The surface this binder covers lies mainly along two helices of a 2'-5' RNA ligase family protein from Microbacteriaceae, where a hydrophobic patch is bordered by acidic side chains.

Target sequence: MKHMVIVAPLEPLTVGESFVVPKFPLHMTLLPPFRVECDWLELSAVVEAIADGTGCLVVDVVGQEGFGPGGGIMVSLVRATDSLLNVHLGLTEALRPLGWTAQEADYNGSGFRPHITGNNEEQVLRGQHFILGEMAIVEMLDLPTVRATYQLSGEGGPTE

The starting minibinder, 63 residues long: MARRRFFAGLTEKRYKTMLRLSARRMRRHLEEADSPAERERIIRVFARPFEILLDMYLAHLES

The predicted pose of the binder on its target:
């Protein structure tokens, strides 16, 4: 199994859909690129269980910054609420027994910085608000490909 | 940054909800299965989220 990411897209994704990288739809990364040592069905079932306990995610855009080598990937920073940090930590805790390894350890756990990655057609700006109701697993192939989508209508959402 | 556990807050309610939905999903798959081999696979696959959710809940109780 190649590197995967788990994202909350701004618009619904379709399983099996692939993107050229500059047209990757707008999304907030929930779990940065990772690998697991389990089969796909185990990964999918565990991520689905986490989604069942996760409500819609409230996103407040608070700034912009350059990420990646040389700062060449412009992202929109999102206010790091308890709800966003909790879903990220829930994913890392649930996937650890499946042999989860992060591609970049510094961006996980205490180093997790919620953000929206723009594409060559769209970006989001400071002051914008979104409520995201979907989580997706994307396999990072030469053409990133959507492997699964999950609804975030669980009872563990931001009402707390 | 605080090390927040996924089950913070109304943790017992979330755990019960996640278990109930996972069990309903497993039941639905088992009802649709056409062979003993498929049923065994479904049980094996769904055993993982039950085990993981339980371990996360138990770890929460210890904190």
């Amino acid at each position: 199994m190649k590197h995967m990411v788990i994202v909350a897209p701004l618009e619904p994704l379709t399983v099996g859909e692939s993107f050229v990288v500059p047209k990757f739809p707008l999304h907030m990364t929930l779990l940065p690129p990772f690998r697991v040592e389990c089969d796909w069905l185990e990964l999918s079932a565990v991520v689905e269980a986490i989604a069942d306990g996760t409500g819609c995610l409230v996103v407040d855009v608070v700034g912009q910054e350059g990420f990646g080598p040389g700062g060449g990937i412009m992202v929109s920073l999102v206010r790091a609420t308890d709800s966003l940090l909790n879903v990220h930590l829930g994913l890392t805790e649930a996937l650890r027994p499946l042999g989860w390894t992060a591609q970049e350890a510094d961006y996980n756990g205490s180093g997790f910085r919620p953000h929206i990655t723009g594409n060559n057609e769209e970006q989001v700006l400071r002051g914008q608000h979104f409520i995201l109701g979907e989580m997706a697993i994307v396999e990072m192939l030469d053409l990133p490909t959507v492997r699964a989508t999950y609804q975030l209508s669980g009872e563990g959402g931001p009402t707390e | 940054m605080a090390r927040r556990r996924f089950f913070a807050g109304l943790t017992e309610k979330r755990y019960k909800t996640m278990l109930r939905l996972s069990a309903r999903r497993m039941r639905r798959h088992l009802e649709e299965a056409d062979s003993p081999a498929e049923r065994e696979r479904i049980i094996r696959v769904f055993a993982r989220p039950f085990e993981i959710l339980l371990d996360m809940y138990l770890a929460h109780l210890e904190s």

The binder has an N-terminal loop and two helices. Its first helix sets Met18 against the target's Ile50 and pairs Arg25 with the target's acids, while its second lays Pro49, Ile52 and Met56 along the hydrophobic patch. All structures and outcomes here are computed, not measured, and may be mistaken. Substitutions are always in the binder, and carry forward only when a round improves on the running best.

Would the binder bind better or worse after p.Ala8Gly?

Prediction: Neither, it should be similar. Ala8, in the loop, has no steady contact to lose, and glycine only grazes the target's Asn86. The starting design remains the running best.

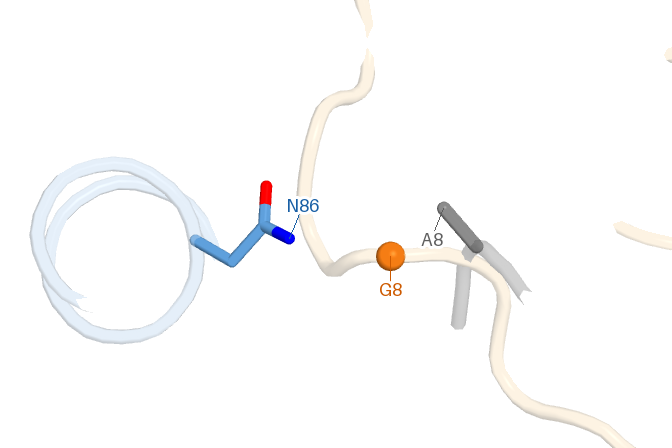
The p.Ala8Gly site near target Asn86, with the old side chain gray, the new one orange and target residues blue. In every panel, a dashed line is a polar contact in that particular model; some don't hold up in repeat predictions, and the text doesn't count them.

Good or bad for binding: p.Arg5Lys, p.Gly9Ser and p.Arg14Glu together?

Prediction: Bad. The variant cannot be placed reliably. Loop positions 5 and 9 have no steady contacts beforehand, whereas Arg14, on the first helix, hydrogen-bonds to the backbone of target Gly53 and rests against Gly156. Reversing its charge near an acidic surface is a plausible cause, though not an isolated one.

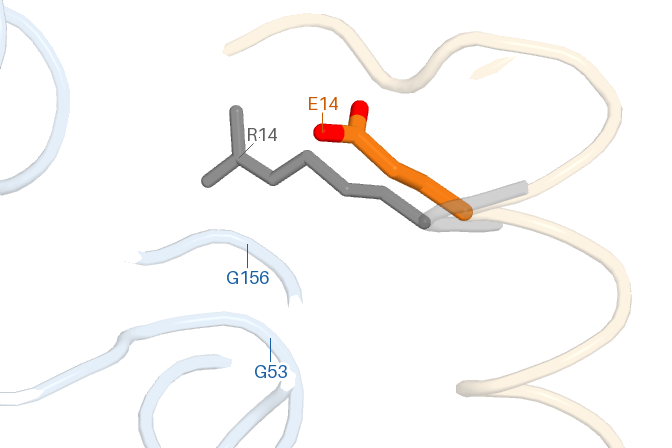
The p.Arg14Glu substitution, overlaid on the earlier pose beside target Gly53 and Gly156.

Should a variant with p.Phe7Lys, p.Gly9Ser and p.Leu21Arg bind worse than the running best?

Prediction: No, it should bind far better. On the first helix, Arg21 keeps leucine's packing against target Asp52 and adds hydrogen bonds to that residue's backbone and to Ser153. The loop engages too: the backbones of Ser9 and Ala8 hydrogen-bond to target Asn86 and Glu93, respectively, and Ala8 settles against target Leu89, which Lys7 brushes. The binder's Arg48 loses its salt bridge to target Glu42. The credit cannot be divided, and all three substitutions carry forward.

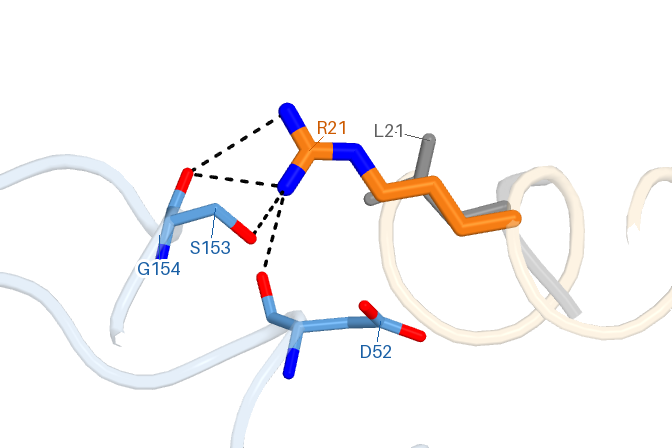
The p.Leu21Arg substitution with target Asp52, Ser153 and Gly154.

Would binding be better or worse after p.Met18Trp and p.Pro49Tyr?

Prediction: Worse, apparently. Met18 lies against target Ile50, Asp52 and Gly53, and Pro49 against target Ala45 and Val46. The variant adopts a different pose, with both new rings meeting target Cys56 and Ile131. The original site may lack room for one or both aromatics.

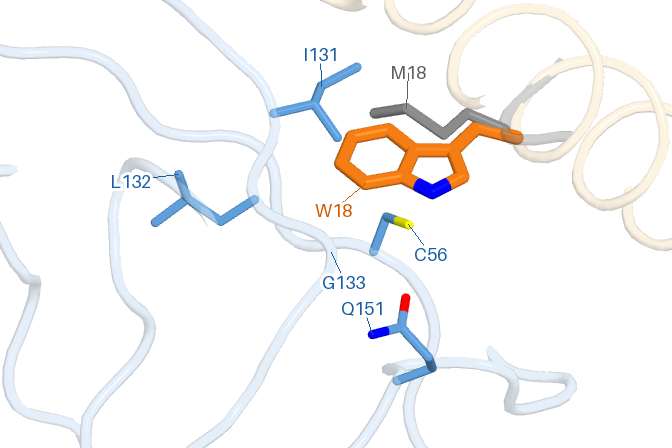
The p.Met18Trp substitution near target Cys56, Ile131 and Leu132, with the old binder overlaid on the new pose.

Good or bad for binding: p.Ala8Gly, now made in the current running best?

Prediction: Bad. Ala8 now has packing against target Leu89 and a backbone hydrogen bond to Glu93, and glycine keeps neither. Removing the methyl group probably also loosens the loop. A substitution that is harmless at an idle position can be costly once that position joins the interface.

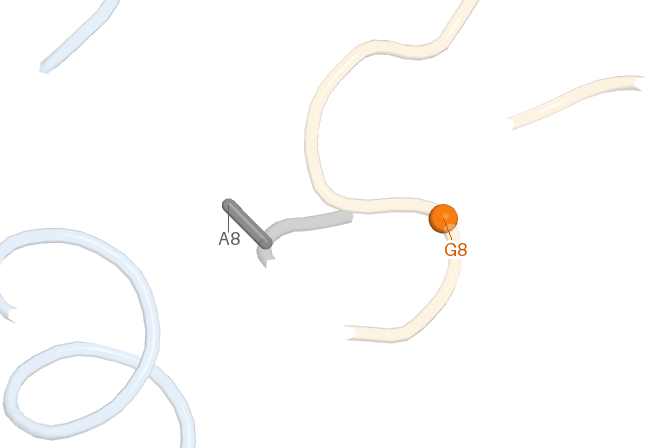
The p.Ala8Gly site, with the old binder overlaid on the new pose.

Should we expect weaker binding from p.Met18Leu, p.Ile52Asp and p.Met56Thr?

Prediction: Yes, far weaker than the running best. No convincing pose emerges. All three original residues cover hydrophobic surface, with Ile52 among the target's Val46, Ala94, Pro97 and Leu98. Burying a charged aspartate there is likely expensive, although the other substitutions may contribute.

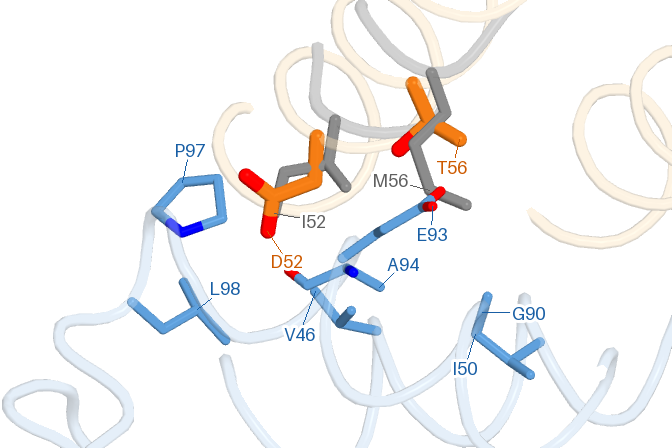
The p.Ile52Asp and p.Met56Thr substitutions, overlaid on the earlier pose near target Val46, Ile50, Ala94 and Leu98.

Would the binder bind better or worse after p.Arg25Glu?

Prediction: Far worse. Arg25 forms salt bridges from the first helix to the target's Glu48 and Asp52. With glutamate there, the binder finds no dependable placement, presumably because attraction to both acids turns into repulsion.

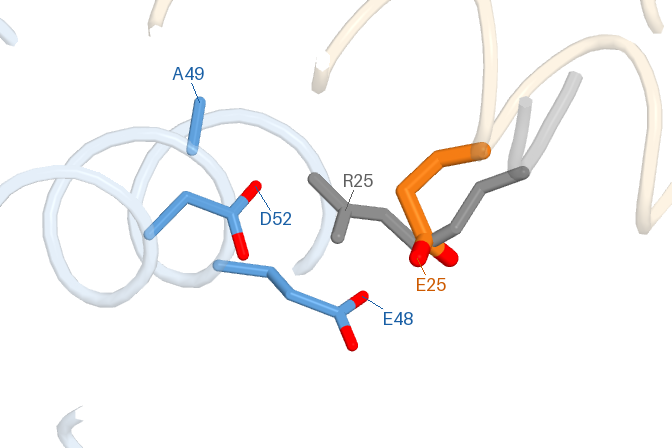
The p.Arg25Glu substitution, overlaid on the earlier pose beside target Glu48, Ala49 and Asp52.

Good or bad for binding: p.Met56His?

Prediction: Very bad. Met56 reaches from the second helix to the target's Ile50, Gly90, Glu93 and Ala94, and histidine leaves the pose uncertain. A rigid, polar ring seems a poor substitute for a flexible, nonpolar chain on this surface.

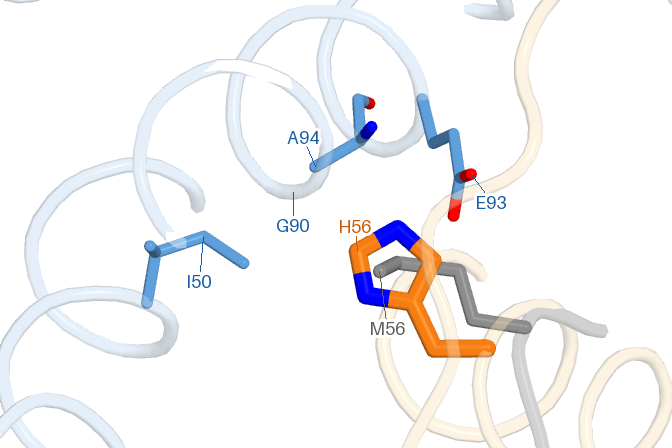
The p.Met56His substitution, overlaid on the earlier pose among target Ile50, Gly90, Glu93 and Ala94.

Should the p.Lys13Arg variant bind worse than the running best?

Prediction: Yes, worse. Lys13, on the first helix, forms a salt bridge with target Glu155, but arginine finds no lasting partner. The loop contacts of Ala8 and Ser9 also vanish, though Met18 gains target Ala49. The contacts do not explain why so conservative a change reaches that far.

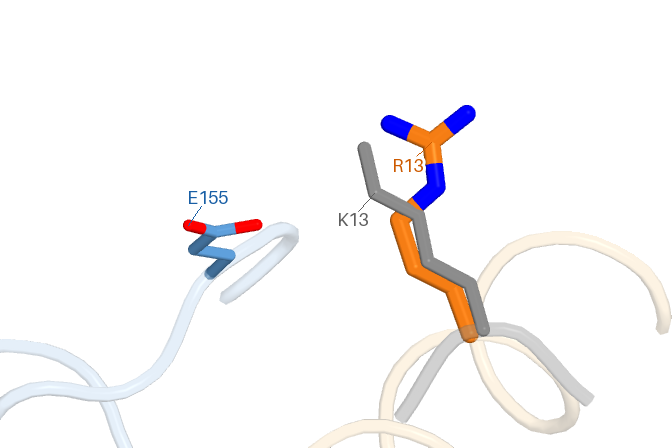
The p.Lys13Arg substitution with target Glu155.

Would binding be better or worse after p.Arg44Leu and p.Leu53Val?

Prediction: Worse. On the second helix, Arg44 pairs with target Asp39 and Glu42, and Leu53 skims target Ala49. Neither replacement holds a contact. The binder shifts, gaining packing on target Leu41, Ala45 and Val46 but losing the contacts of its own Ala8 and Ser9. Lost charge pairing may be responsible, but it is not tested alone.

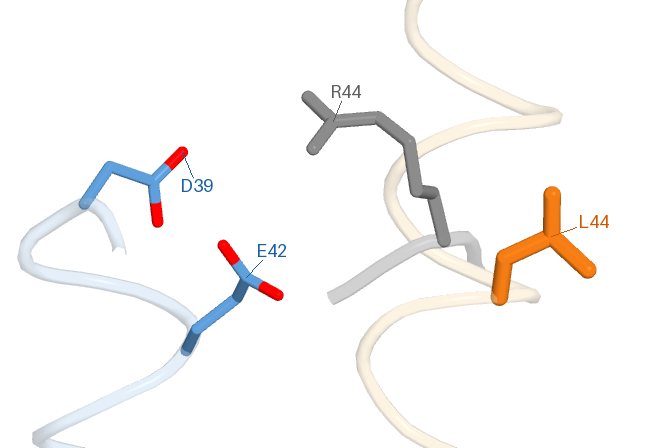
The p.Arg44Leu substitution with target Asp39 and Glu42.

Good or bad for binding: p.Met56Val?

Prediction: Very bad. The binder has no trustworthy pose. Valine is nonpolar but short and branched, and probably cannot span target Ile50, Gly90 and Ala94. Taken with the histidine result, this suggests that position 56 needs methionine's reach and flexibility as well as its hydrophobicity.

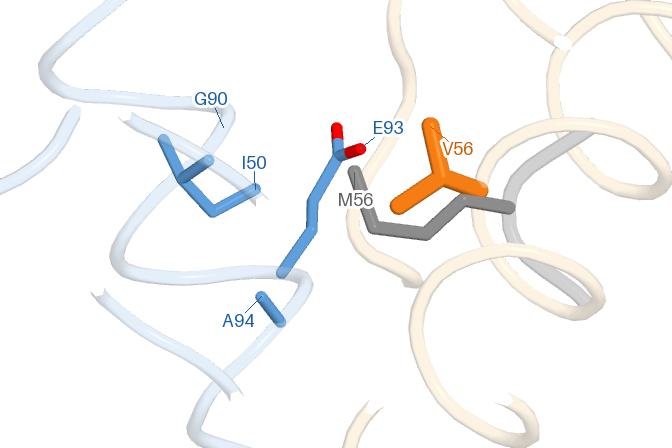
The p.Met56Val substitution, overlaid on the earlier pose among target Ile50, Gly90, Glu93 and Ala94.

Is p.Arg48Trp likely to weaken binding relative to the running best?

Prediction: Yes, it should bind worse. Arg48, on the second helix, lies against target Glu42 and hydrogen-bonds to the backbone of Pro97. Tryptophan instead packs against target Val46, Ala94 and Pro97 and bonds to the Ala94 backbone. The pose shifts, and the binder's Phe6 gains contacts while Ala8 and Ser9 lose theirs. The new packing apparently fails to repay those losses.

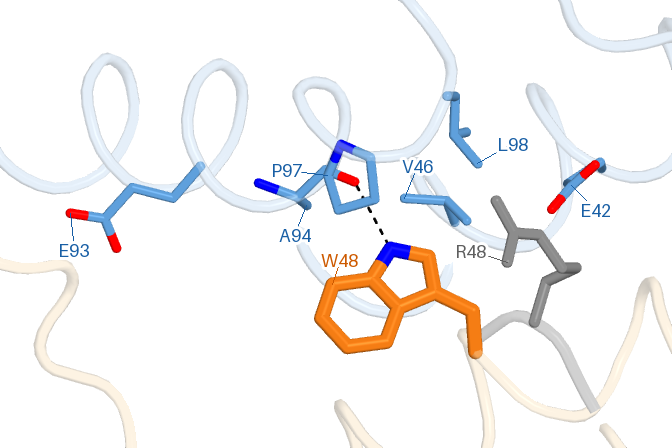
The p.Arg48Trp substitution with target Glu42, Val46, Ala94 and Pro97.

Would the binder bind better or worse after p.Phe6Pro?

Prediction: Better. Phe6 rests on target Ser110, whereas proline meets target Leu89, which the binder's Ala8 already touches. Proline restricts the backbone and may steady the loop in a useful shape. This variant becomes the running best.

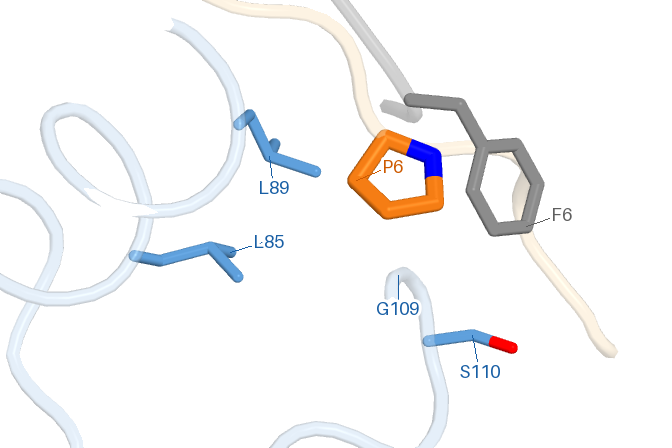
The p.Phe6Pro substitution with target Leu85, Leu89 and Ser110.

Good or bad for binding: p.Arg4Lys with p.Pro49Val?

Prediction: Good. The local contacts do not show why: loop position 4 stays unengaged, and Val49 touches target Ala45 and Val46 more lightly than proline does. Elsewhere, the binder's Arg21 and Arg41 gain salt bridges to target Asp52 and Asp39, respectively, and Met18 gains target Ala49. Arg21 gives up a hydrogen bond, and Ile52 and Met56 some packing. Removing a proline may relax the second helix, but neither substitution is isolated. Both carry forward.

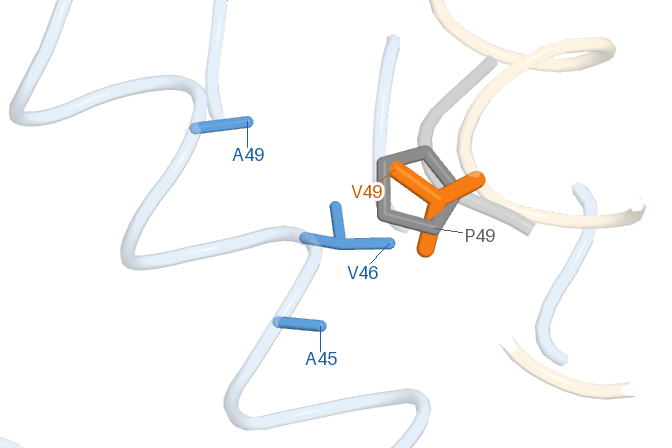
The p.Pro49Val substitution with target Ala45, Val46 and Ala49.

Should the p.Ser9Asn variant bind worse than the running best?

Prediction: No, about the same. The loop's hydrogen bond to target Asn86 comes from the backbone, which asparagine supplies just as serine does. The binder's Met56 regains target Glu93 without evident benefit, and Ser9 stays.

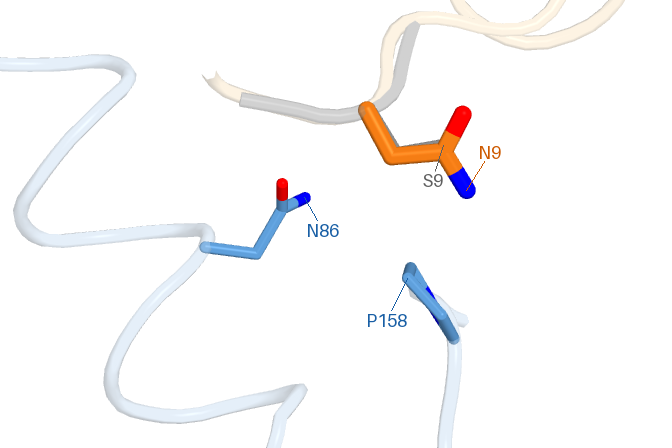
The p.Ser9Asn substitution with target Asn86 and Pro158.

Would binding be better or worse after p.Met18Asn and p.Arg25Tyr?

Prediction: Far worse. No reliable pose is found. Asparagine is shorter and more polar than the methionine covering target Ala49 and Ile50, and tyrosine cannot form salt bridges to target Glu48 and Asp52. Either loss could undermine the first helix's hold.

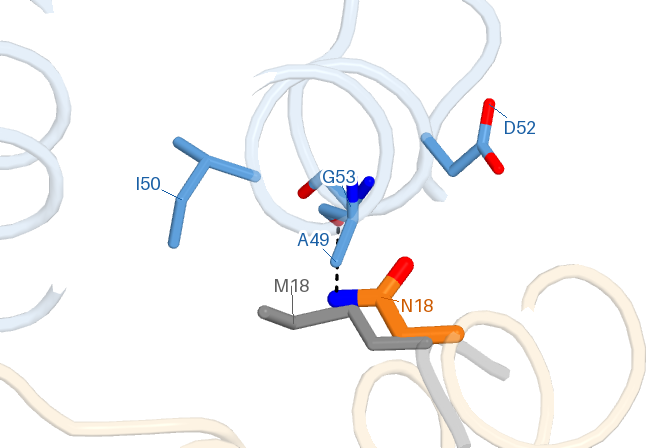
The p.Met18Asn substitution with target Ala49, Ile50, Asp52 and Gly53.

Good or bad for binding: p.Arg25Lys, p.Ile52Met and p.Leu53Ile?

Prediction: Very bad. Lys25 preserves the salt bridges, but Met52 trades target Pro97 and Leu98 for Val46 and Ile50, and Ile53 loses leucine's contact with target Ala49. The binder's Met18 also sheds some packing, and Arg21 its salt bridge. Individually mild changes in shape seem to disturb the fit, with no single culprit identifiable.

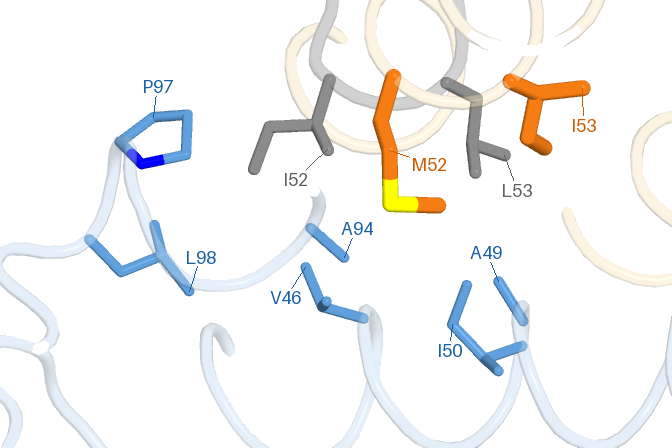
The p.Ile52Met and p.Leu53Ile substitutions with target Val46, Ala49, Ile50, Pro97 and Leu98.

Should we expect weaker binding from p.Ala8Lys, p.Met18Glu and p.Arg21Lys?

Prediction: Yes, far weaker. The variant cannot be positioned with confidence. Glu18 would put a negative charge where methionine packs beside target Asp52, and Lys8 might crowd target Leu89. Lys21 shortens a side chain that reaches target Ser153. This round cannot separate the effects.

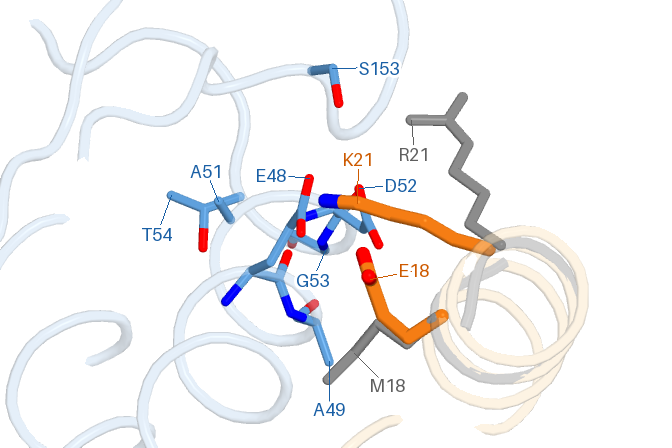
The p.Met18Glu and p.Arg21Lys substitutions, overlaid on the earlier pose near target Ala49, Asp52, Gly53 and Ser153.

Would the binder bind better or worse after p.Arg21Lys alone?

Prediction: Neither, it should be similar. Lysine still lies against target Asp52 and hydrogen-bonds to Ser153, though the salt bridge and the bond to the Ser153 backbone disappear. This tolerance points to positions 8 and 18 as the likelier trouble in the previous round. Arg21 stays.

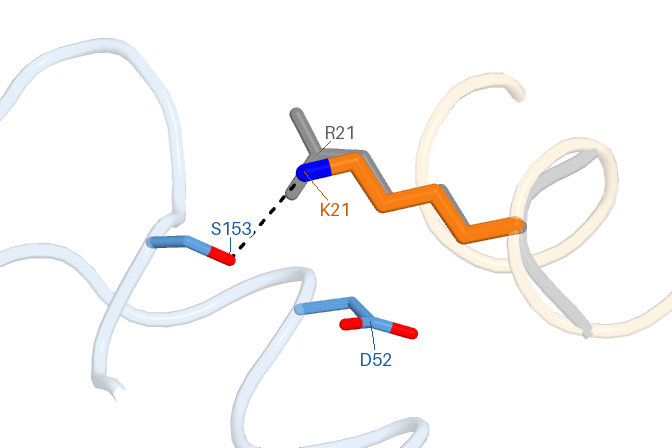
The p.Arg21Lys substitution with target Asp52 and Ser153.

The best design overall carries p.Arg4Lys, p.Phe6Pro, p.Phe7Lys, p.Gly9Ser, p.Leu21Arg and p.Pro49Val. It is predicted to bind far better than the start, with a confidently modelled interface.

Its sequence: MARKRPKASLTEKRYKTMLRRSARRMRRHLEEADSPAERERIIRVFARVFEILLDMYLAHLES

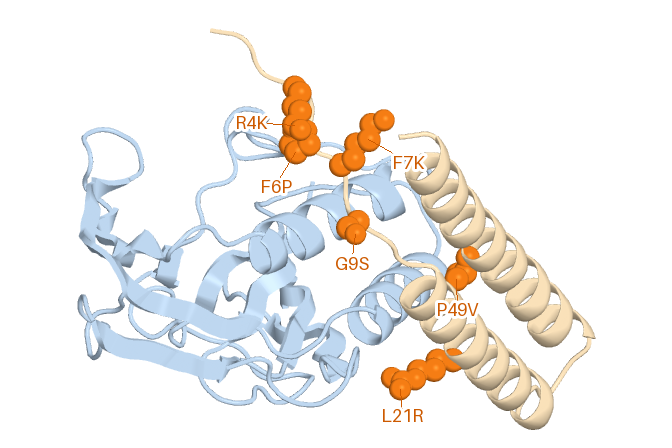
The whole final complex, with the target pale blue, the binder pale orange and side chains that differ from the start as orange spheres.

Against this target, the predictions favor a closely fitted nonpolar center: Met18 on target Ala49 and Ile50, Ile52 on target Ala94, Pro97 and Leu98, and a long, flexible Met56 across target Ile50, Gly90 and Ala94. Of these, only Met56 is tested alone. Around that center they favor positive side chains, especially Arg25 facing target Glu48 and Asp52, with arginine or lysine at 21 reaching target Asp52 and Ser153. They also favor an engaged loop, with Pro6 and Ala8 against target Leu89 and backbone hydrogen bonds from positions 8 and 9 to target Glu93 and Asn86.

The predictions argue against acids facing the acidic rim, polar or shortened side chains in the center, glycine at position 8 once the loop is engaged, and bulky aromatics on the helices that buy new contacts by displacing the binder.